# Fitting a nanobody to YhbY

A protein surface that mixes acidic side chains, exposed backbone and hydrophobic patches poses a chemical problem: a binder must cover the nonpolar atoms while compensating polar groups for the water they lose. Here that surface belonged to the ribosome assembly RNA-binding protein YhbY from Legionellales. All structures and effects on binding were a prediction model's presumably reasonable guesses, not measurements.

Target sequence: MNKEQLLQLKKNAHHLKPVILIGQKGLSDAVMNETDVALNAHECIKVKVSGCERDERPMIINTLCESLNATLIDTIGHIAVIYRKNDKKSR

Starting nanobody: QVQLQESGGGLVQPGGSLRLSCAASGSIDSIKGEGWYRQPPGKQREWVATIGKSGKTYYADSVKGRFAISRDNAKNTVYLQMNDLKPEDTAVYYCNAKIGGDTSWGQGTQVTVSS

Computed backbone of the complex, before any changes:
């Protein structure tokens, strides 16, 4: 992904509402599956991570991205913006 | 820069056990957490287990109760103890290390569960 694509994704992301909420129980197959479905549907989504310590949030987001082949675009407080191009949604 | 090397894979019968190791070298103080992933034949890579710097662990449902992730900080090594192995656990197992926004991957070790 080049810098121009990244900047455009960041600009578009600030209009998004959180789609995925990760609470006190943290990572699970349910969270992975829900996030996968959201990425397939929207390609660019917000994930809010709460109920965990500040130092744990980056690890949770990195695990989510690595598990789903997604890219971390931006982090704003408790919210991560992640992206995965869906080749099946060619228009 | 962090280098990872997996070991401990092999051929095992159903119901058996293996312990995988992931030895880290290089800039290891930068590691924020480690994980195990696997790629079954003809399938996409899937998450198995994660351990944070604090020692908190997370597991995929398919391995809960059978697999245990742990870390030995003195040896800079992360382990995956795999018990009650099943044919569906057959895969190349990869470890990774989470370094801020980046990830370092090992080369993988083959686990085959077959009679």
């Amino acid at each position: 992904m080049n810098k121009e694509q990244l900047l455009q994704l960041k600009k578009n992301a600030h209009h998004l509402k959180p789609v995925i909420l990760i609470g006190q129980k943290g990572l699970s197959d349910a969270v992975m599956n829900e996030t996968d479905v959201a990425l397939n549907a929207h390609e660019c989504i917000k994930v809010k991570v709460s109920g965990c310590e500040r130092d744990e949030r980056p690890m949770i987001i990195n695990t989510l991205c690595e598990s789903l082949n997604a890219t971390l675009i931006d982090t704003i407080g408790h919210i991560a913006v992640i992206y995965r191009k869906n080749d099946k949604k060619s228009r | 820069q962090v280098q990872l090397q997996e070991s401990g894979g092999g051929l095992v019968q159903p119901g058996g056990s293996l312990r995988l190791s992931c030895a880290a070298s290089g800039s290891i103080d930068s590691i924020k957490g480690e994980g195990w992933y696997r790629q079954p034949p003809g399938k996409q890579r899937e998450w198995v287990a994660t351990i944070g710097k604090s020692g908190k662990t997370y597991y995929a449902d398919s391995v809960k109760g059978r697999f245990a992730i742990s870390r030995d900080n003195a040896k800079n090594t992360v382990y995956l103890q795999m018990n009650d192995l099943k044919p569906e656990d057959t895969a190349v197992y990869y470890c990774n290390a989470k370094i801020g926004g980046d990830t370092s991957w090992g080369q993988g070790t083959q686990v085959t569960v077959s009679s």

Numbering ran sequentially along each chain, without an antibody scheme. Initially, the binder's framework Trp47 lay against target Leu27, Ser28, Met32 and Thr63, while its Tyr37, Arg45, Thr103 and Trp105 surrounded target Glu66. Each mutant was made from, and compared with, the best design so far, called the parent.

1. G101Y seemed to leave predicted affinity higher. This CDR3 glycine had made no steady contact, whereas tyrosine rested against target Pro58, Ile61, Leu72 and Thr75, and its backbone hydrogen-bonded to target Asn62. Covering that largely nonpolar patch probably explained the gain. The mutant became the parent.

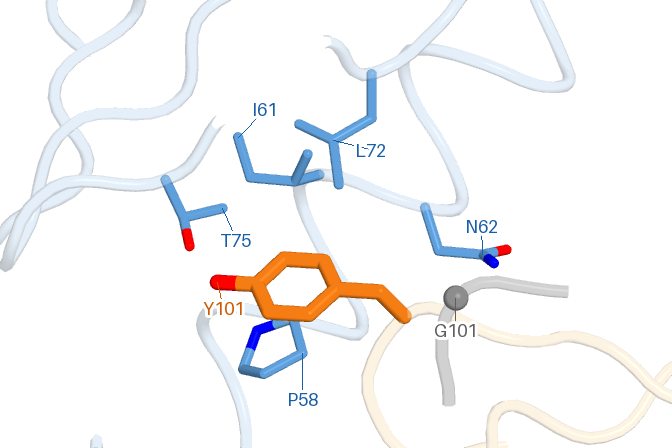
G101Y, with the old residue gray and the new orange, beside target Pro58, Ile61, Asn62, Leu72 and Thr75 in blue. Throughout, dashed lines are the polar contacts of just the one model drawn; the text follows the consensus of the predictions, so the two can differ.

2. The binder bearing S54A and Y58F in CDR2 was predicted to engage the target about as tightly as the parent, which was retained. Ala54 lost a hydrogen bond to target Glu56, while Phe58 still met target Gly26 and Leu27 and added Met59. Neither hydroxyl appeared essential.

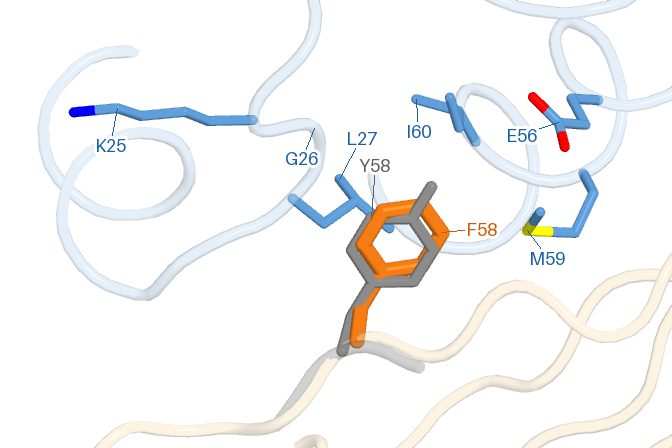
Y58F with target Gly26, Leu27 and Met59.

3. With K53R and K56R in CDR2, the binder was expected to bind more avidly. Arg53 made no steady contact, but Arg56 hydrogen-bonded to the backbone of target Gln24 and Lys25, where lysine had reached only Gln24. The guanidinium's additional donors plausibly helped, although neither replacement was tested alone. Both were carried forward.

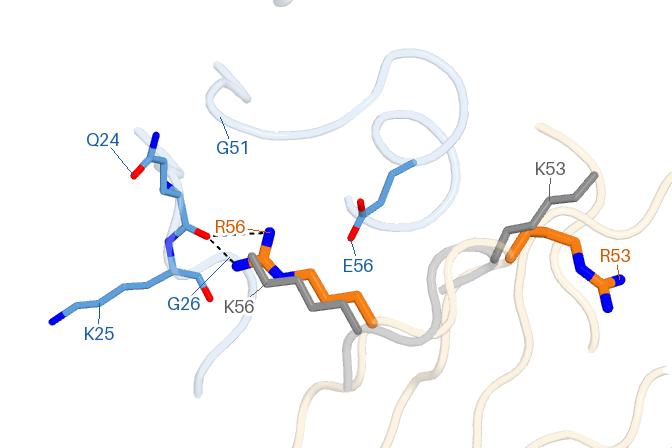
K53R and K56R with target Gln24, Lys25 and Glu56.

4. G33N in CDR1 was computed to be unfavorable for binding and was dropped. Glycine had only grazed target Met59; asparagine pressed against it and hydrogen-bonded to target Asn62. However, binder Trp47 lost target Ser28, and binder Arg56 lost target Lys25, suggesting that the added bulk disturbed the fit elsewhere.

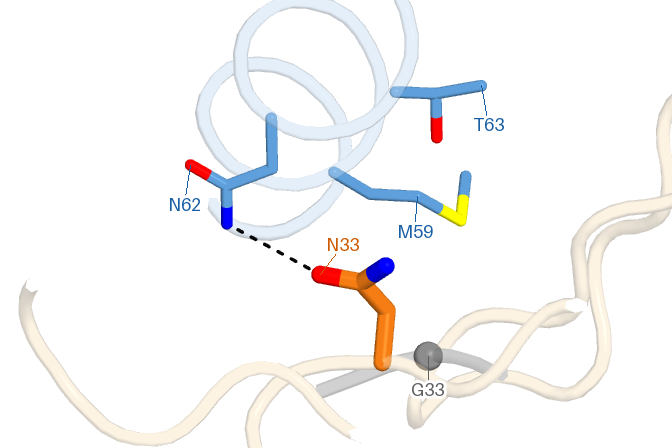
G33N with target Met59, Asn62 and Thr63.

5. K98L with D102H in CDR3 seemed to hurt predicted binding severely, and the parent stood. Binder Lys98 had touched target Met59, Asn62 and Thr63, and both it and the backbone of binder Asp102 had hydrogen-bonded to that asparagine. The mutant could not be placed reliably, leaving the cause unresolved.

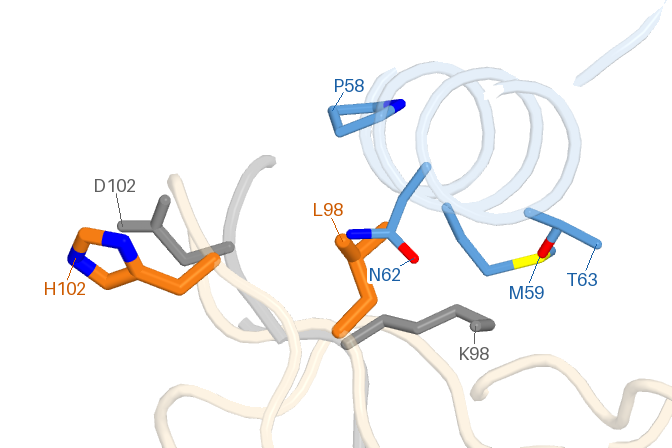
K98L and D102H laid onto the parent's pose, near target Met59, Asn62 and Thr63.

6. What K32R and N96L did, basically, was reduce modelled binding greatly, so neither was kept. In CDR1, Arg32 brushed target Asp55 and Met59 as lysine had. In CDR3, Leu96 lost a marginal contact with target Glu66, and binder Thr103 lost its hydrogen bond to that glutamate. These small changes hardly explained so large a decline.

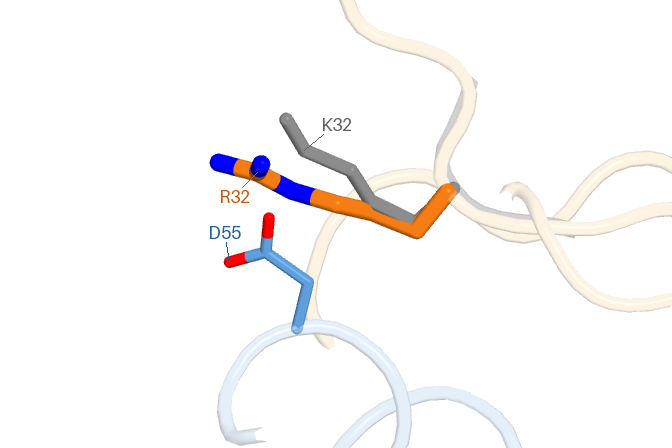
K32R with target Asp55.

7. R56K with Y58K appeared to leave computed affinity lower, and the pair was discarded. The binder shifted: both positions left the target's Gln24 to Leu27 loop, and both lysines formed salt bridges with target Glu66. The new charge pairs apparently did not repay the loss of the loop.

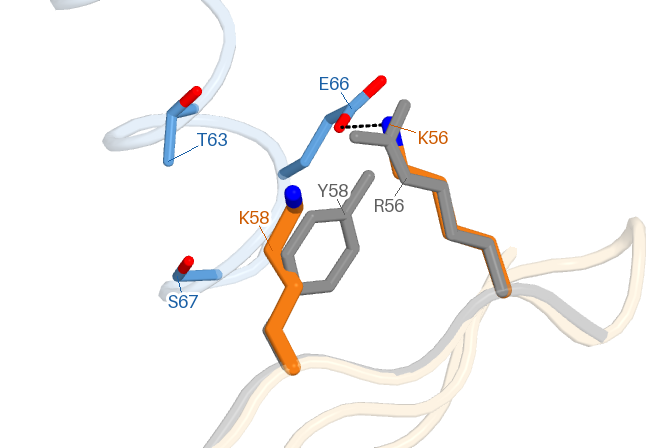
R56K and Y58K near target Thr63, Glu66 and Ser67, with the parent laid onto the new pose.

8. The binder bearing R56Q and Y101M engaged the target less tightly in the model, so the parent remained. Gln56 gave up the backbone hydrogen bonds and leaned on target Glu56. Met101 kept target Ile61 and Leu72 and reached Cys65, but lost Pro58 and Thr75. Either replacement could have been responsible.

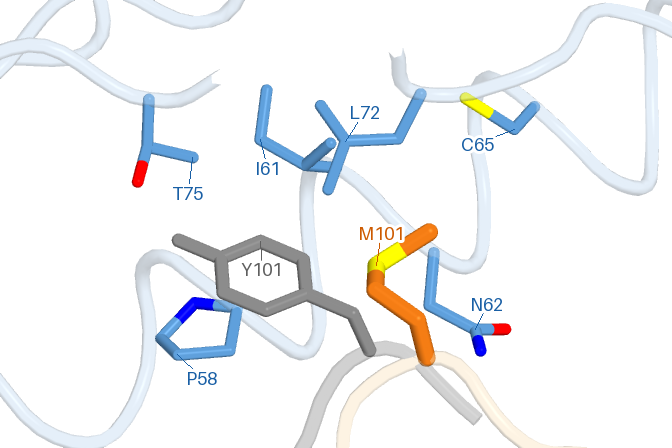
Y101M with target Pro58, Ile61, Cys65, Leu72 and Thr75.

9. The binder with Y58L was expected to bind far less avidly and was set aside. Leucine touched target Met59 instead of Gly26 and Leu27, and binder Arg56 lost its bond to target Lys25 while pairing with target Glu56. A flat ring probably suited this loop better than a branched side chain did.

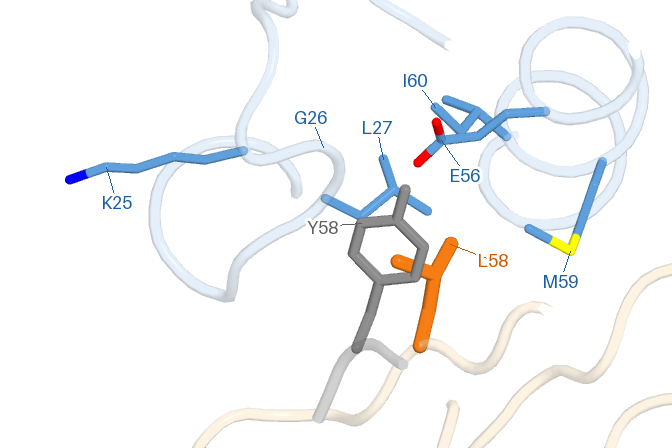
Y58L with target Gly26, Leu27 and Met59.

10. S54D with R56G was predicted to be strongly unfavorable and was not kept. Asp54 brought negative charge near target Glu53, while Gly56 lost the bonds to the backbone of target Gln24 and Lys25. Repulsion and missing hydrogen bonds may both have contributed.

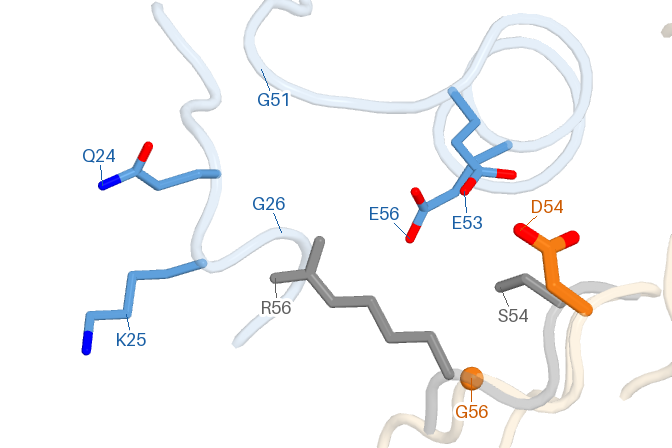
S54D and R56G with target Gln24, Lys25 and Glu53.

11. T50A with T103S seemed not to matter for predicted binding, leaving the parent in place. Ala50 in CDR2 only skimmed target Met59, against which threonine had packed. Ser103 in CDR3 preserved the hydrogen bonds to target Asn62 and Glu66, suggesting that threonine's methyl group was dispensable there.

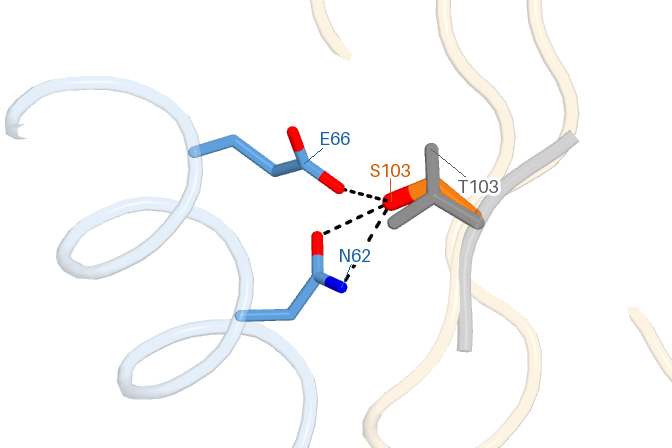
T103S with target Asn62 and Glu66.

12. The binder bearing Y58T and D102Y was modelled to engage about as tightly as the parent, which was retained. Its pose differed, however: Thr58 hydrogen-bonded to target Ser67, and Tyr102 left target Asn62 for Lys85 and Asp87. The tie therefore said little about either replacement in the original pose.

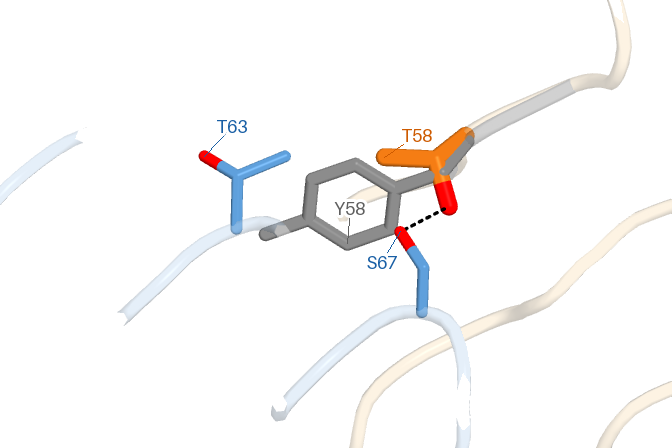
Y58T near target Thr63 and Ser67, with the parent laid onto the new pose.

13. With G33K and Y101F, the binder was expected to bind far less avidly, and both were dropped. No dependable pose emerged. Lysine may have crowded the space beside target Met59, consistent with G33N, but an effect of losing the binder's Tyr101 hydroxyl could not be excluded.

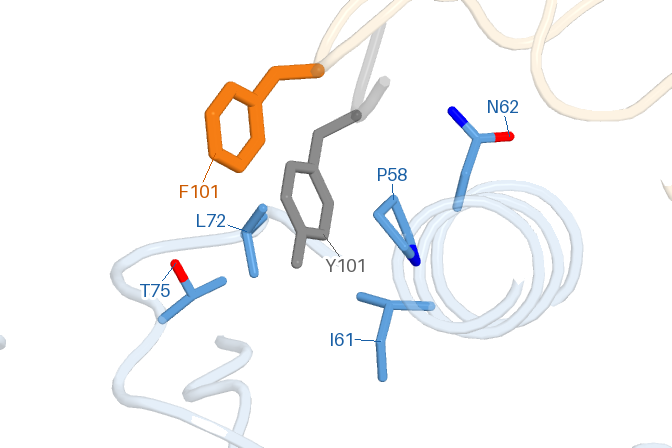
Y101F laid onto the parent's pose, near target Pro58, Ile61, Leu72 and Thr75.

14. R56Y with T103R was computed to be highly unfavorable, and the parent stood. The replaced residues had hydrogen-bonded to separate regions, Arg56 to target Gln24 and Lys25, and Thr103 to target Asn62 and Glu66. The mutant's placement was too uncertain to show what had happened at either.

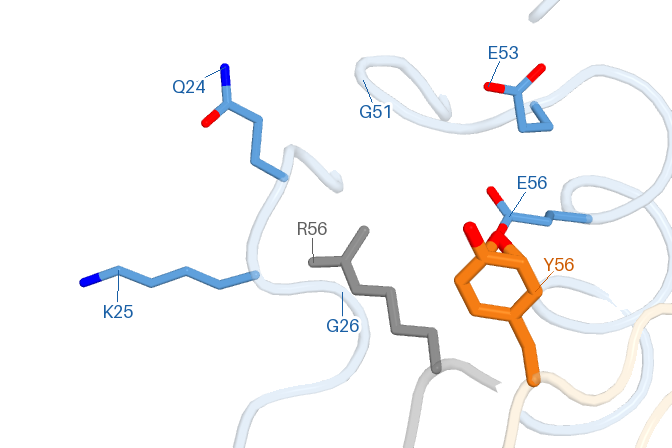
R56Y with target Gln24, Lys25 and Glu56.

15. K98S with Y101R seemed to help predicted binding, and this mutant became the parent. Ser98 still touched target Met59 and Asn62, without lysine's hydrogen bond. Arg101 kept target Leu72, formed a salt bridge with Asp74 and hydrogen-bonded to Thr75. The backbone of binder Gly100 also bonded to target Asn62, so CDR3 may have settled better as a whole.

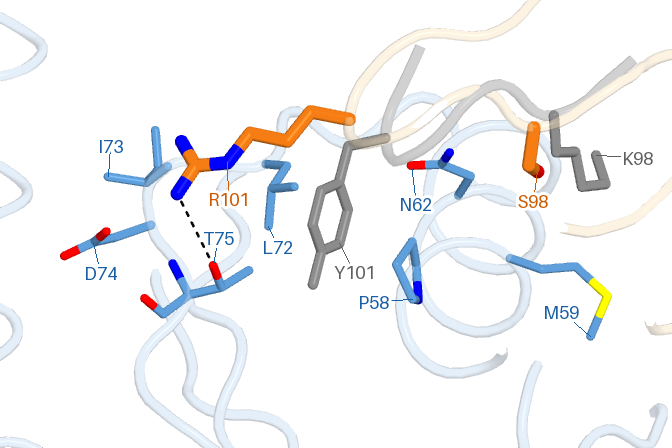
K98S and Y101R with target Met59, Asn62, Leu72, Asp74 and Thr75.

16. In essence, Y58L and S98G reduced modelled binding, and neither was kept. Leu58 held target Leu27 and gained Met59 but lost Gly26 and Ile60, while Gly98 scarcely reached target Asn62. The result agreed with that of Y58L alone, although glycine's share remained unknown.

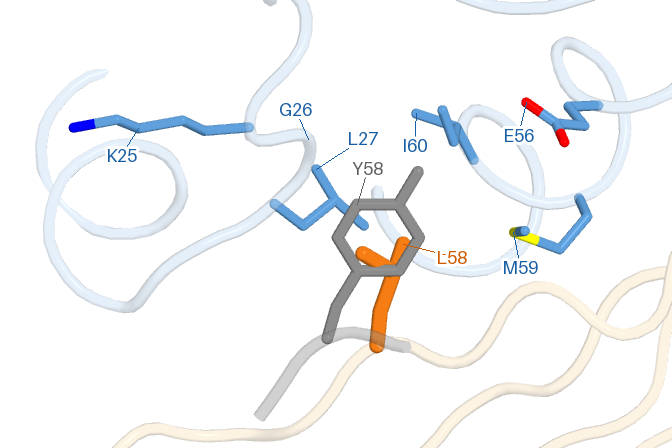
Y58L with target Gly26, Leu27, Met59 and Ile60.

17. S98D with D102G appeared to leave predicted affinity much lower, and the pair was discarded. Asp98 lost target Met59, the binder's backbone at 100 and 102 released target Asn62, and binder Arg101 lost target Leu72 and Thr75. Added charge or flexibility may have unsettled CDR3.

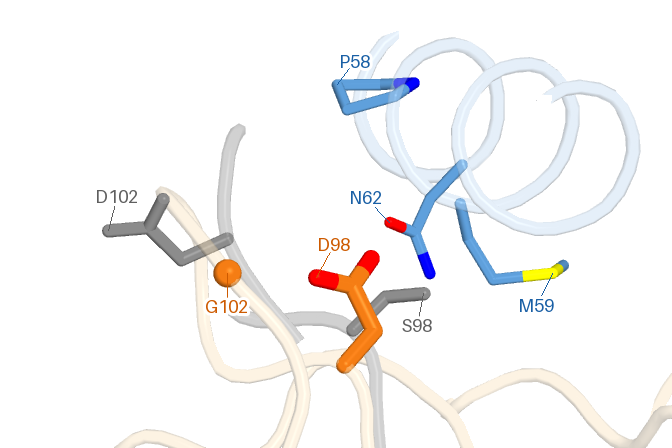
S98D and D102G with target Pro58, Met59 and Asn62.

18. The binder bearing S54R and R101Y was predicted to engage more tightly than the parent, and both replacements were kept. Arg54 exchanged serine's hydrogen bond to target Glu56 for contact with Glu53 and a salt bridge with Asp55. Tyr101 gave up target Asp74 but again covered Pro58, Ile61, Leu72 and Thr75. Charge pairing and nonpolar burial could each have helped, so tyrosine was not shown to surpass arginine.

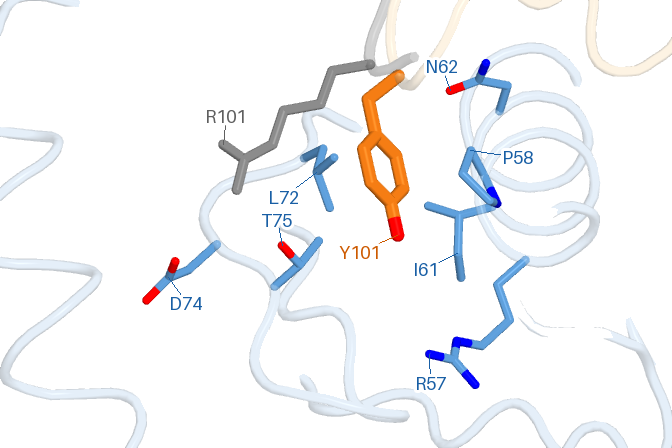
R101Y with target Pro58, Ile61, Leu72, Asp74 and Thr75.

This last mutant was the best overall, predicted to bind far better than the starting nanobody through a confidently modelled interface. It carried K53R, S54R, K56R, K98S and G101Y.

Final sequence: QVQLQESGGGLVQPGGSLRLSCAASGSIDSIKGEGWYRQPPGKQREWVATIGRRGRTYYADSVKGRFAISRDNAKNTVYLQMNDLKPEDTAVYYCNASIGYDTSWGQGTQVTVSS

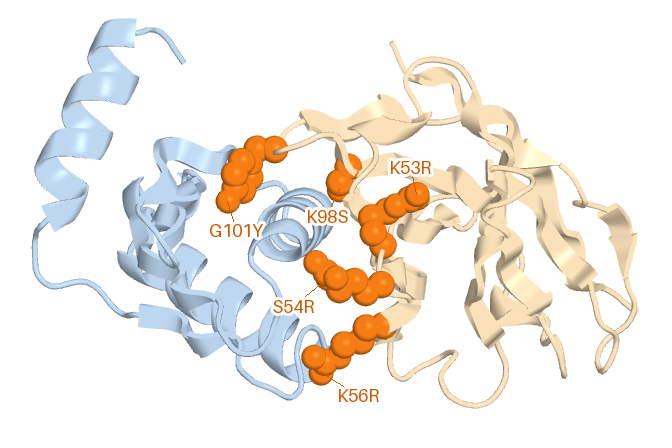
The final complex, with the target pale blue, the binder pale orange and side chains that differ from the start as orange spheres.

Against this target, the predictions favored a large side chain at binder position 101: tyrosine over the nonpolar patch around target Ile61 and Leu72, or, alongside Ser98, arginine reaching target Asp74. In CDR2 they favored an aromatic ring at 58 against target Gly26 and Leu27 and, on the evidence of paired replacements, arginines at 56 for the target's Gln24 backbone and at 54 for its Asp55.

The favored designs also held target Asn62 with the CDR3 backbone and offered target Glu66 a small hydroxyl side chain at 103. Framework Tyr37, Arg45, Trp47 and Trp105 remained at the interface but were never varied. The predictions disfavored enlarging binder Gly33 and placing leucine at 58, as well as combinations that put acid at 54 or 98 or removed Arg56.